# Antibody variants against a nucleotidyltransferase domain protein

The target is a polymerase beta nucleotidyltransferase domain-containing protein from Bacillota.

Target sequence: MIPFIEEIEDIKNQLIKLYNPSKIILFGSCAKGIAKKDSDIDLCVIGDYDNKKNRLMDMLINIESYRDIDFILYRETEWIKYIQDTATFASLINREGVVLYG

Starting antibody Fv, with heavy (HC) and light (LC) chains each numbered sequentially: VH: EVQLVESGGGLVQPGGSLRLSCAASGFTFVEYSTNWVRQAPGKGLEWVGEIIIYGKYSTTHYAESVKGRFTISRDDSKNSLYLQMNSLKTEDTAVYYCARRLGELDDDGDIQFTFYPWGQGTTVTVSS VL: DIVMTQTPLSLSVTPGQPASISCKSSQSLVYIEGYTQLNWVLQKPGQSPQRLIYEVSNRDSGVPDRFSGSGSGTDFTLKISRVEAEDVGVYYCMQSLDYRTFGQGTKLEIK

The two are predicted to dock like this:
Amino acid sequence: MIPFIEEIEDIKNQLIKLYNPSKIILFGSCAKGIAKKDSDIDLCVIGDYDNKKNRLMDMLINIESYRDIDFILYRETEWIKYIQDTATFASLINREGVVLYG
Amino acid sequence: EVQLVESGGGLVQPGGSLRLSCAASGFTFVEYSTNWVRQAPGKGLEWVGEIIIYGKYSTTHYAESVKGRFTISRDDSKNSLYLQMNSLKTEDTAVYYCARRLGELDDDGDIQFTFYPWGQGTTVTVSS
Amino acid sequence: DIVMTQTPLSLSVTPGQPASISCKSSQSLVYIEGYTQLNWVLQKPGQSPQRLIYEVSNRDSGVPDRFSGSGSGTDFTLKISRVEAEDVGVYYCMQSLDYRTFGQGTKLEIK
């Protein structure tokens, strides 16, 4: 099952409130069920934004968490294209991740 | 100028091991997909494997013919990738190329792969 | 694995004449929303391979417009409207939907 579920749900709710994403996917060690006590939370956030670097910086400033969070961002059009190629990181996330929202 | 240079090829006996290097200049591997492709003497191109890098994350995939014997790794401090080849067979004899694919990190959401620079190749000969 | 089959394996063309190379995949290269992961690669004599066409029909930078790609699903074609001496080499199709696989190659020669 998903480790740190209460903290992950809180982060999810913050993301929805602030950014209205179309989808949020948990990946990495937490999604695989092999997370350790000091593991990061790895989140893929799919949504609309003007500039990826600015959105990432804004998310890092405004999302509150006790754990380190690593964000990966995709626009919906990027996501749809990338998951069609099994040799993309997006396709790995789509295959092995846990959809939290959307 | 974007460039890839392979090295480490040589003569090795069946069952032996060899490590190839792929050094990048003009870009860094940390946001790109890089492939190993080989060409046996007088034969066509054969994909060997790939490393997909997204910042600190990476994943590797291999052709069935080399799975379990070959491993791709990264050394970010040297801007280099490695192909570790173990349990080599005579059918592994080939010129080995590394080739970059522009990755999925385009901020404009465009999946344009503007070019795939290929290295010059390094020759591996597996022979008794 | 997706198998890529090229025909012909060898093609000899009079300069100025057209050439056509067929590539068939063992399964559709179309995924959700119609993106198609079929590419063409050229290896000129004594050189490393170079990308020619990506996503069926998009020419890479510096590729002349006499090269065109077409096709859908499992059937793809590379055409050269007027073959020139510099076009000699081996042409490969390559799928990029499920990792990578190459066709056998088509050697283009000038008569």

All structures and binding outcomes are predictions from a modelled interface, not measurements.

## The HC and LC loops at target residues 74–90

The first variant changes R to M at HC position 101, E to F at HC 104, and I to R at LC 32. HC R101 forms a salt bridge with target D85, HC E104 hydrogen-bonds to target Y74, F89 and A90, and the LC I32 backbone bonds to target Q84. The modelled interaction gets weaker. No reliable pose emerges, perhaps because hydrophobic side chains cannot replace the polar HC contacts.

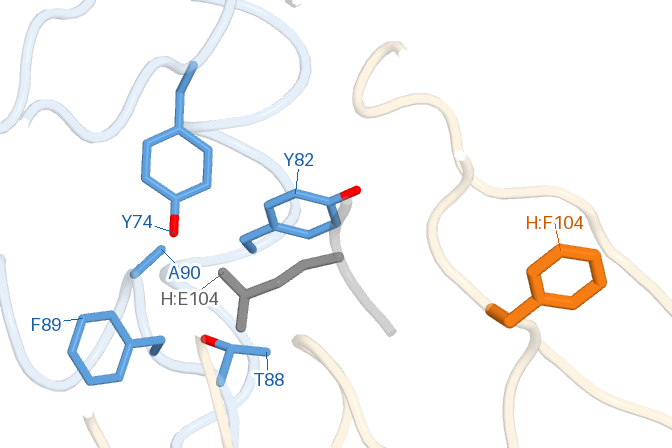
E to F at HC 104, overlaid on the earlier pose, with the old side chain gray, the new orange, and target Y74, Y82 and F89 blue. Only one of the repeated predictions is pictured each time, with dashes for its possible hydrogen bonds; only those that persist from model to model count as bonds in the text.

Next come Y to I at LC 35, which rests against target K81 and Q84, and D to N at LC 98, which hydrogen-bonds to target T86. The pair is computed to be favorable and is kept. LC I35 still meets target Q84, while LC N98 only grazes target T86. A new bond from LC Q37 to the target Q84 backbone may explain the gain.

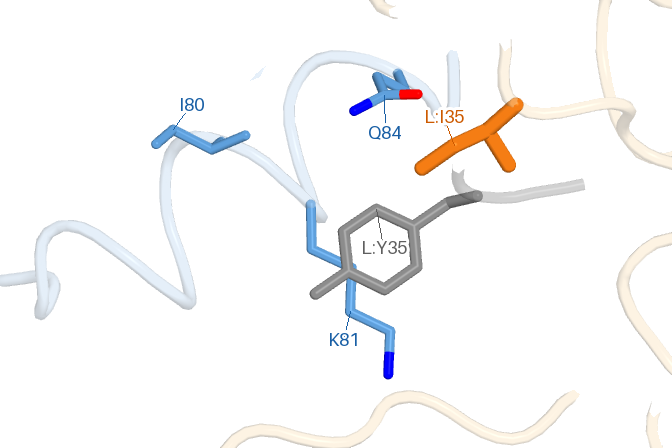
Y to I at LC 35, with target I80, K81 and Q84.

E to K at HC 104 accompanies S to M at LC 96. The glutamate bonds to target K52, Y74, F89 and A90; the serine skims target D85 and T86. The modelled interaction gets much weaker, with no dependable pose. Lysine probably fits poorly where glutamate accepts hydrogen bonds, though methionine may contribute.

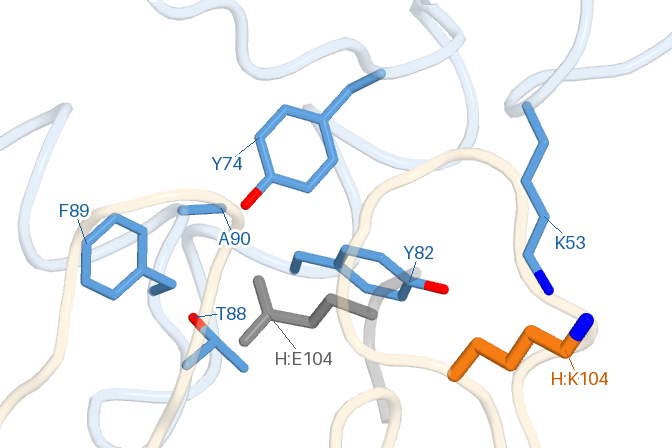
E to K at HC 104, overlaid on the earlier pose near target Y74, F89 and A90.

## CDR-H2 and the CDR3 loops

Three HC changes follow: Y to L at position 54, K to D at 56, and G to Y at 109. HC Y54 lies against target I72 and Y74, HC K56 pairs with target D40 and D70, and HC G109 has no consistent partner. The set is computed to be strongly unfavorable. Its pose is uncertain, but placing a negative charge beside two aspartates is a plausible cause.

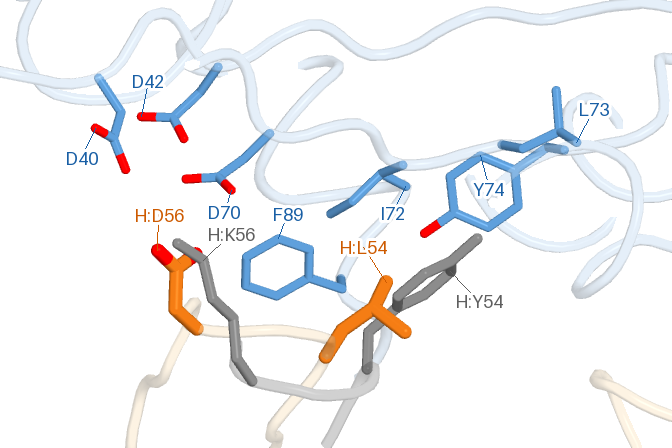
Y to L at HC 54 and K to D at HC 56, overlaid on the earlier pose near target D40, D70 and I72.

D to E at HC 107 lengthens a residue that contacts target N51, K52 and R75 and sits near the like-charged target E78. The modelled interaction strengthens, and the change stays. HC E107 merely brushes target N51, but backbone-mediated bonds appear from HC E31, G109 and I111 to target F89, K52 and E78, respectively. Eased repulsion may let the loop settle better.

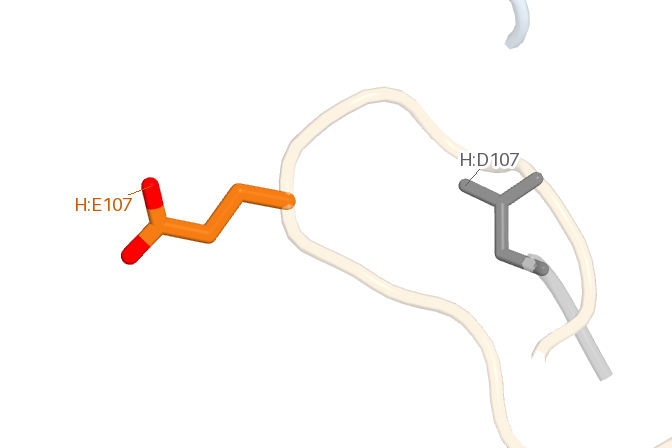
D to E at HC 107, with the old binder overlaid on the new pose.

K to Y at HC 56, the salt-bridge partner of target D40 and D70, is paired with L to G at LC 97, which grazes target T86. The computed result is very unfavorable. HC Y56 finds no stable contact, while LC G97 keeps its marginal one, suggesting that the lost salt bridges matter.

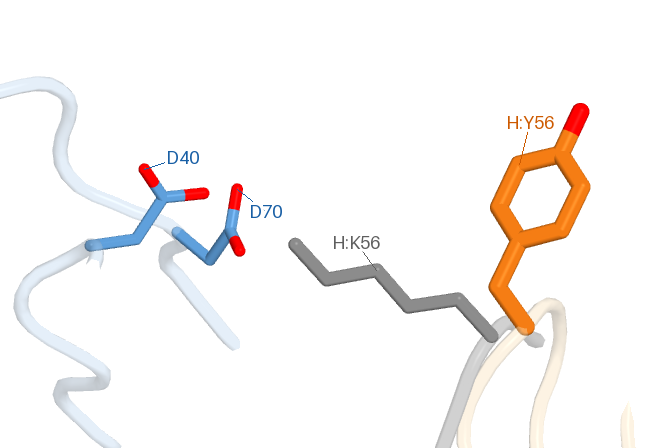
K to Y at HC 56, with target D40 and D70.

## CDR-L1 and other loops around target Y82–T86

Another variant changes I to L at LC 32 and I back to Y at LC 35, positions touching target I83 and Q84, respectively. The modelled interaction is about unchanged from the best design so far, so neither is kept. Both contacts persist, and a new hydrogen bond from LC Y35 to target Q84 brings no evident net benefit.

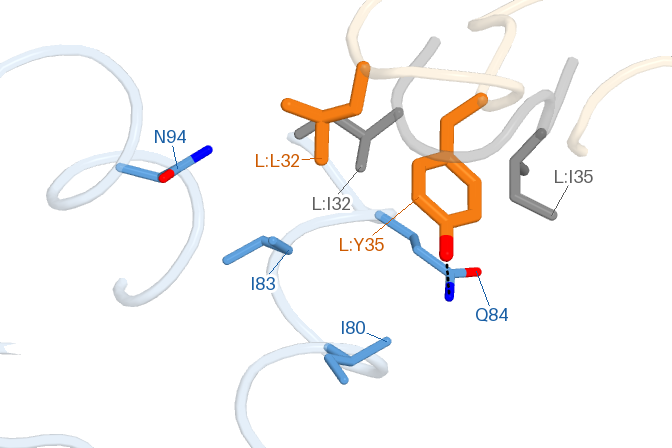
I to L at LC 32 and I to Y at LC 35, with target I83 and Q84.

I to L at LC 32, beside target I83, is next combined with G to W at HC 109, whose backbone bonds to target K52. The modelled interaction weakens sharply, and the binder cannot be placed reliably. The HC loop may need glycine's small size or flexibility.

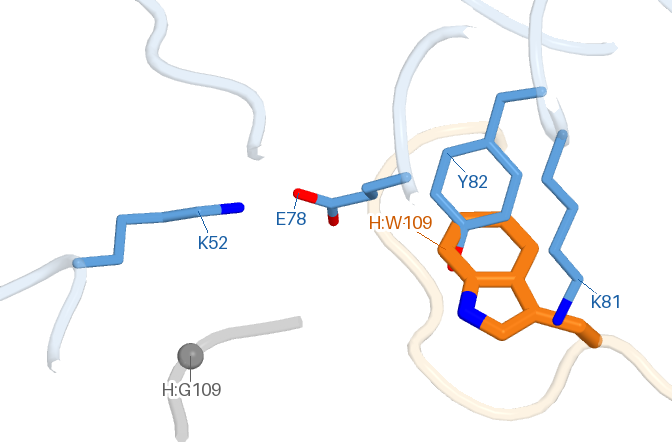
G to W at HC 109, overlaid on the earlier pose near target K52, E78 and Y82.

Y to L at LC 31 removes a ring lying against target Q84 and T86. The change is computed to be roughly neutral and is set aside. Leucine still meets target Q84, and contacts gained and lost elsewhere seem to balance.

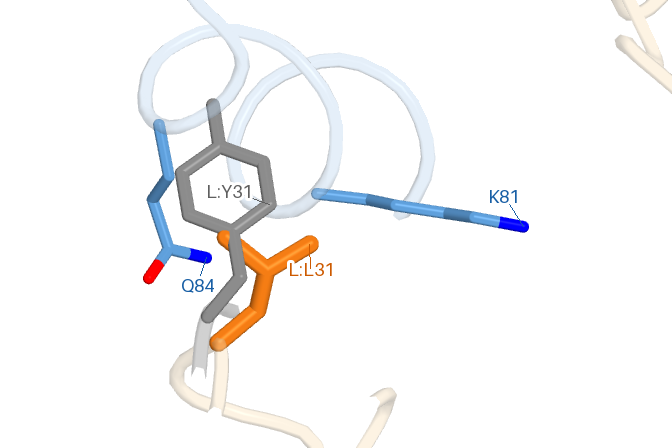
Y to L at LC 31 near target K81 and Q84, with the old binder overlaid on the new pose.

F to Y at HC 29 and Q to H at HC 112 now join I to L at LC 32. HC F29 has no lasting contact, HC Q112 skims target Y82, and LC I32 meets target I83. The modelled interaction gets stronger, and all three carry forward. The HC positions engage the target no more than before, while LC L32 reaches both target I83 and Q84. That may help, but no change is isolated.

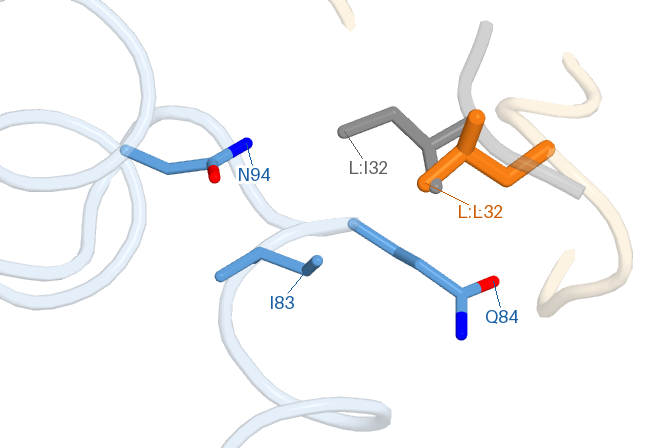
I to L at LC 32, with target I83, Q84 and N94.

R to L at HC 101 comes with Y to L at LC 31. The arginine bonds to target D85 and the A87 backbone; the tyrosine covers target I83 and Q84. This is computed to be highly unfavorable. HC L101 scarcely reaches its partners, and LC L31 retains only target Q84. Since the LC change alone is about neutral earlier, losing arginine is the likelier cause.

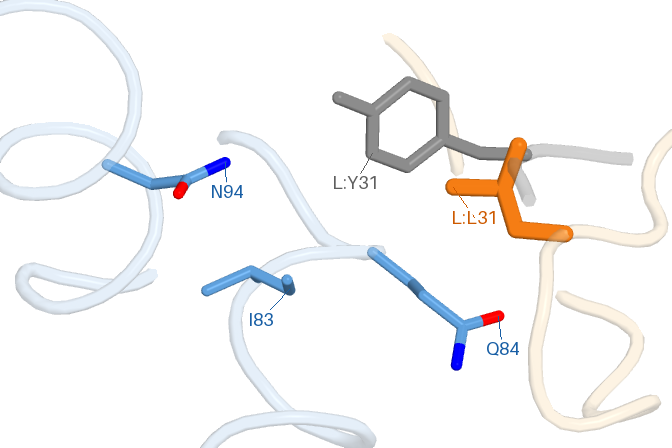
Y to L at LC 31, with target I83, Q84 and N94.

G to Y at LC 34 and Y to L at LC 99 alter faint contacts with target Q84 and T86, respectively. The modelled interaction holds about level, and neither is adopted. LC Y34 rests on target Q84, LC L99 disengages, and LC R100 bonds to target T86, possibly offsetting effects.

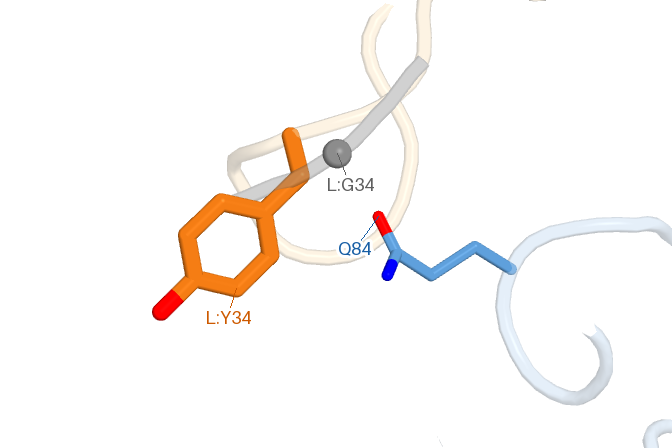
G to Y at LC 34, with target Q84.

Y to L at LC 31, against target I83 and Q84, returns alongside F to K at HC 115, which has no regular target partner. The combination is computed to be favorable and becomes the best design so far. HC K115 makes no steady contact either, and LC L31 and L32 both lose target I83. The contacts do not explain the gain.

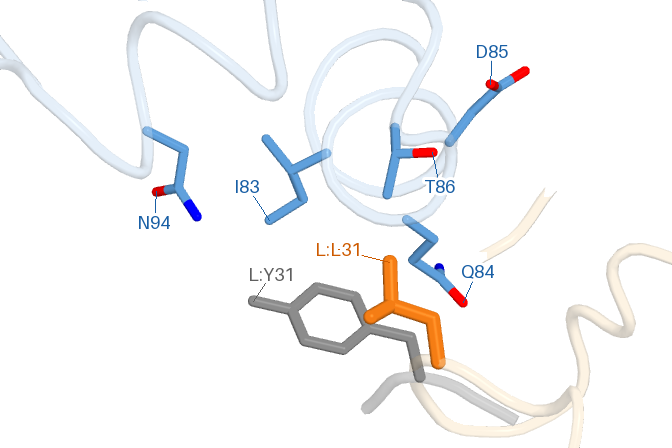
Y to L at LC 31, with target I83, Q84, D85 and T86.

F to L at HC 113, which lies against target Y82 and T88, accompanies L to F at LC 31, beside target Q84. A much weaker modelled interaction results. LC F31 keeps its partner, but HC L113 loses target T88, and backbone bonds from HC G109 and LC L97 disappear. The HC ring may brace the interface, though either change could be responsible.

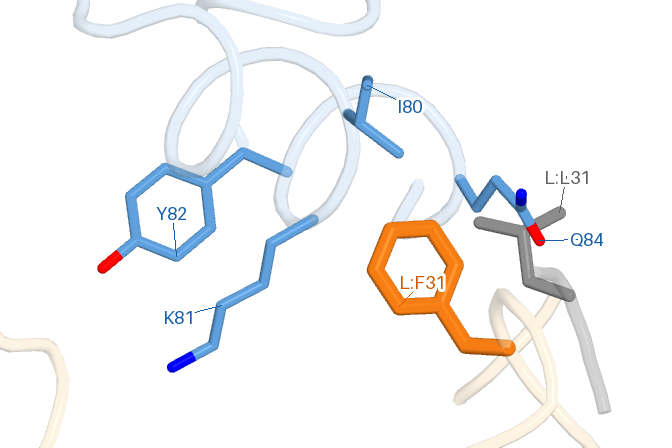
L to F at LC 31 near target K81, Y82 and Q84, with the old binder overlaid on the new pose.

H to T at HC 112, which skims target Y82, is coupled with L to E at LC 32, which rests on target Q84. The modelled interaction weakens. HC T112 keeps its faint contact, whereas LC E32 disengages, perhaps because its charge favors solvent.

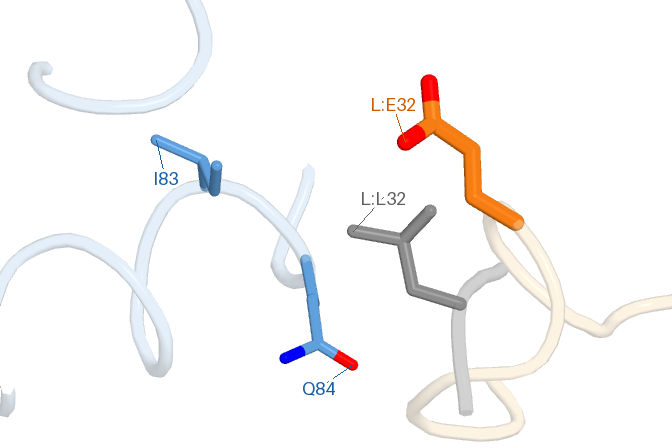
L to E at LC 32, with target I83 and Q84.

## CDR-H1 at target F89

E to Y at HC 31 replaces a carboxylate bonded to the target F89 backbone. The change is computed to be strongly unfavorable. Tyrosine finds no stable partner, and added packing by HC I52, Y54 and T59 apparently cannot compensate for the lost bond.

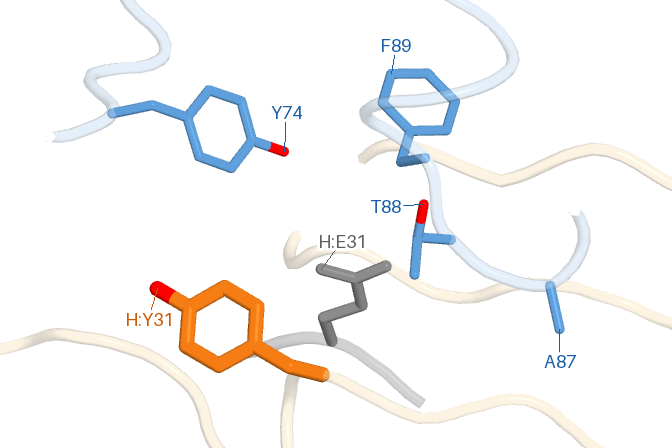
E to Y at HC 31, with target Y74, A87, T88 and F89.

## The whole interface

The best design overall is the variant that introduces HC K115, and its modelled interaction is much stronger than the starting design's. It carries HC Y29, E107, H112 and K115, with LC L31, L32, I35 and N98.

Final sequence: VH: EVQLVESGGGLVQPGGSLRLSCAASGFTYVEYSTNWVRQAPGKGLEWVGEIIIYGKYSTTHYAESVKGRFTISRDDSKNSLYLQMNSLKTEDTAVYYCARRLGELDEDGDIHFTKYPWGQGTTVTVSS VL: DIVMTQTPLSLSVTPGQPASISCKSSQSLVLLEGITQLNWVLQKPGQSPQRLIYEVSNRDSGVPDRFSGSGSGTDFTLKISRVEAEDVGVYYCMQSLNYRTFGQGTKLEIK

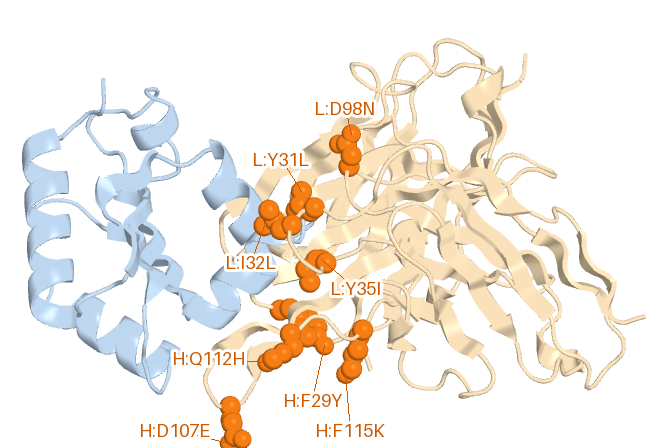
The final complex, with the target pale blue, the binder pale orange and changed side chains as orange spheres.

The predictions favor positive HC K56 facing target D40 and D70, positive HC R101 facing target D85, and acidic HC E31 at the target F89 backbone. Aromatic HC Y54 and Y57 cover target I72 and F89, and HC F113 covers target Y82 and T88. The backbone of HC 107–111 bonds to target N51, K52, E78 and Y82, with E preferred over D at HC 107. Leucines at LC 31 and 32 suit target Q84, while the LC 96–97 backbone holds target T86.

The predictions argue against removing those charged anchors or the HC 113 ring, putting bulky rings at HC 109, and adding charge at LC 32. They also favor keeping HC E104, although it is not among the final model's main contacts. Most of these cautions are inferred from combined changes; only the one at HC 31 rests on a single change.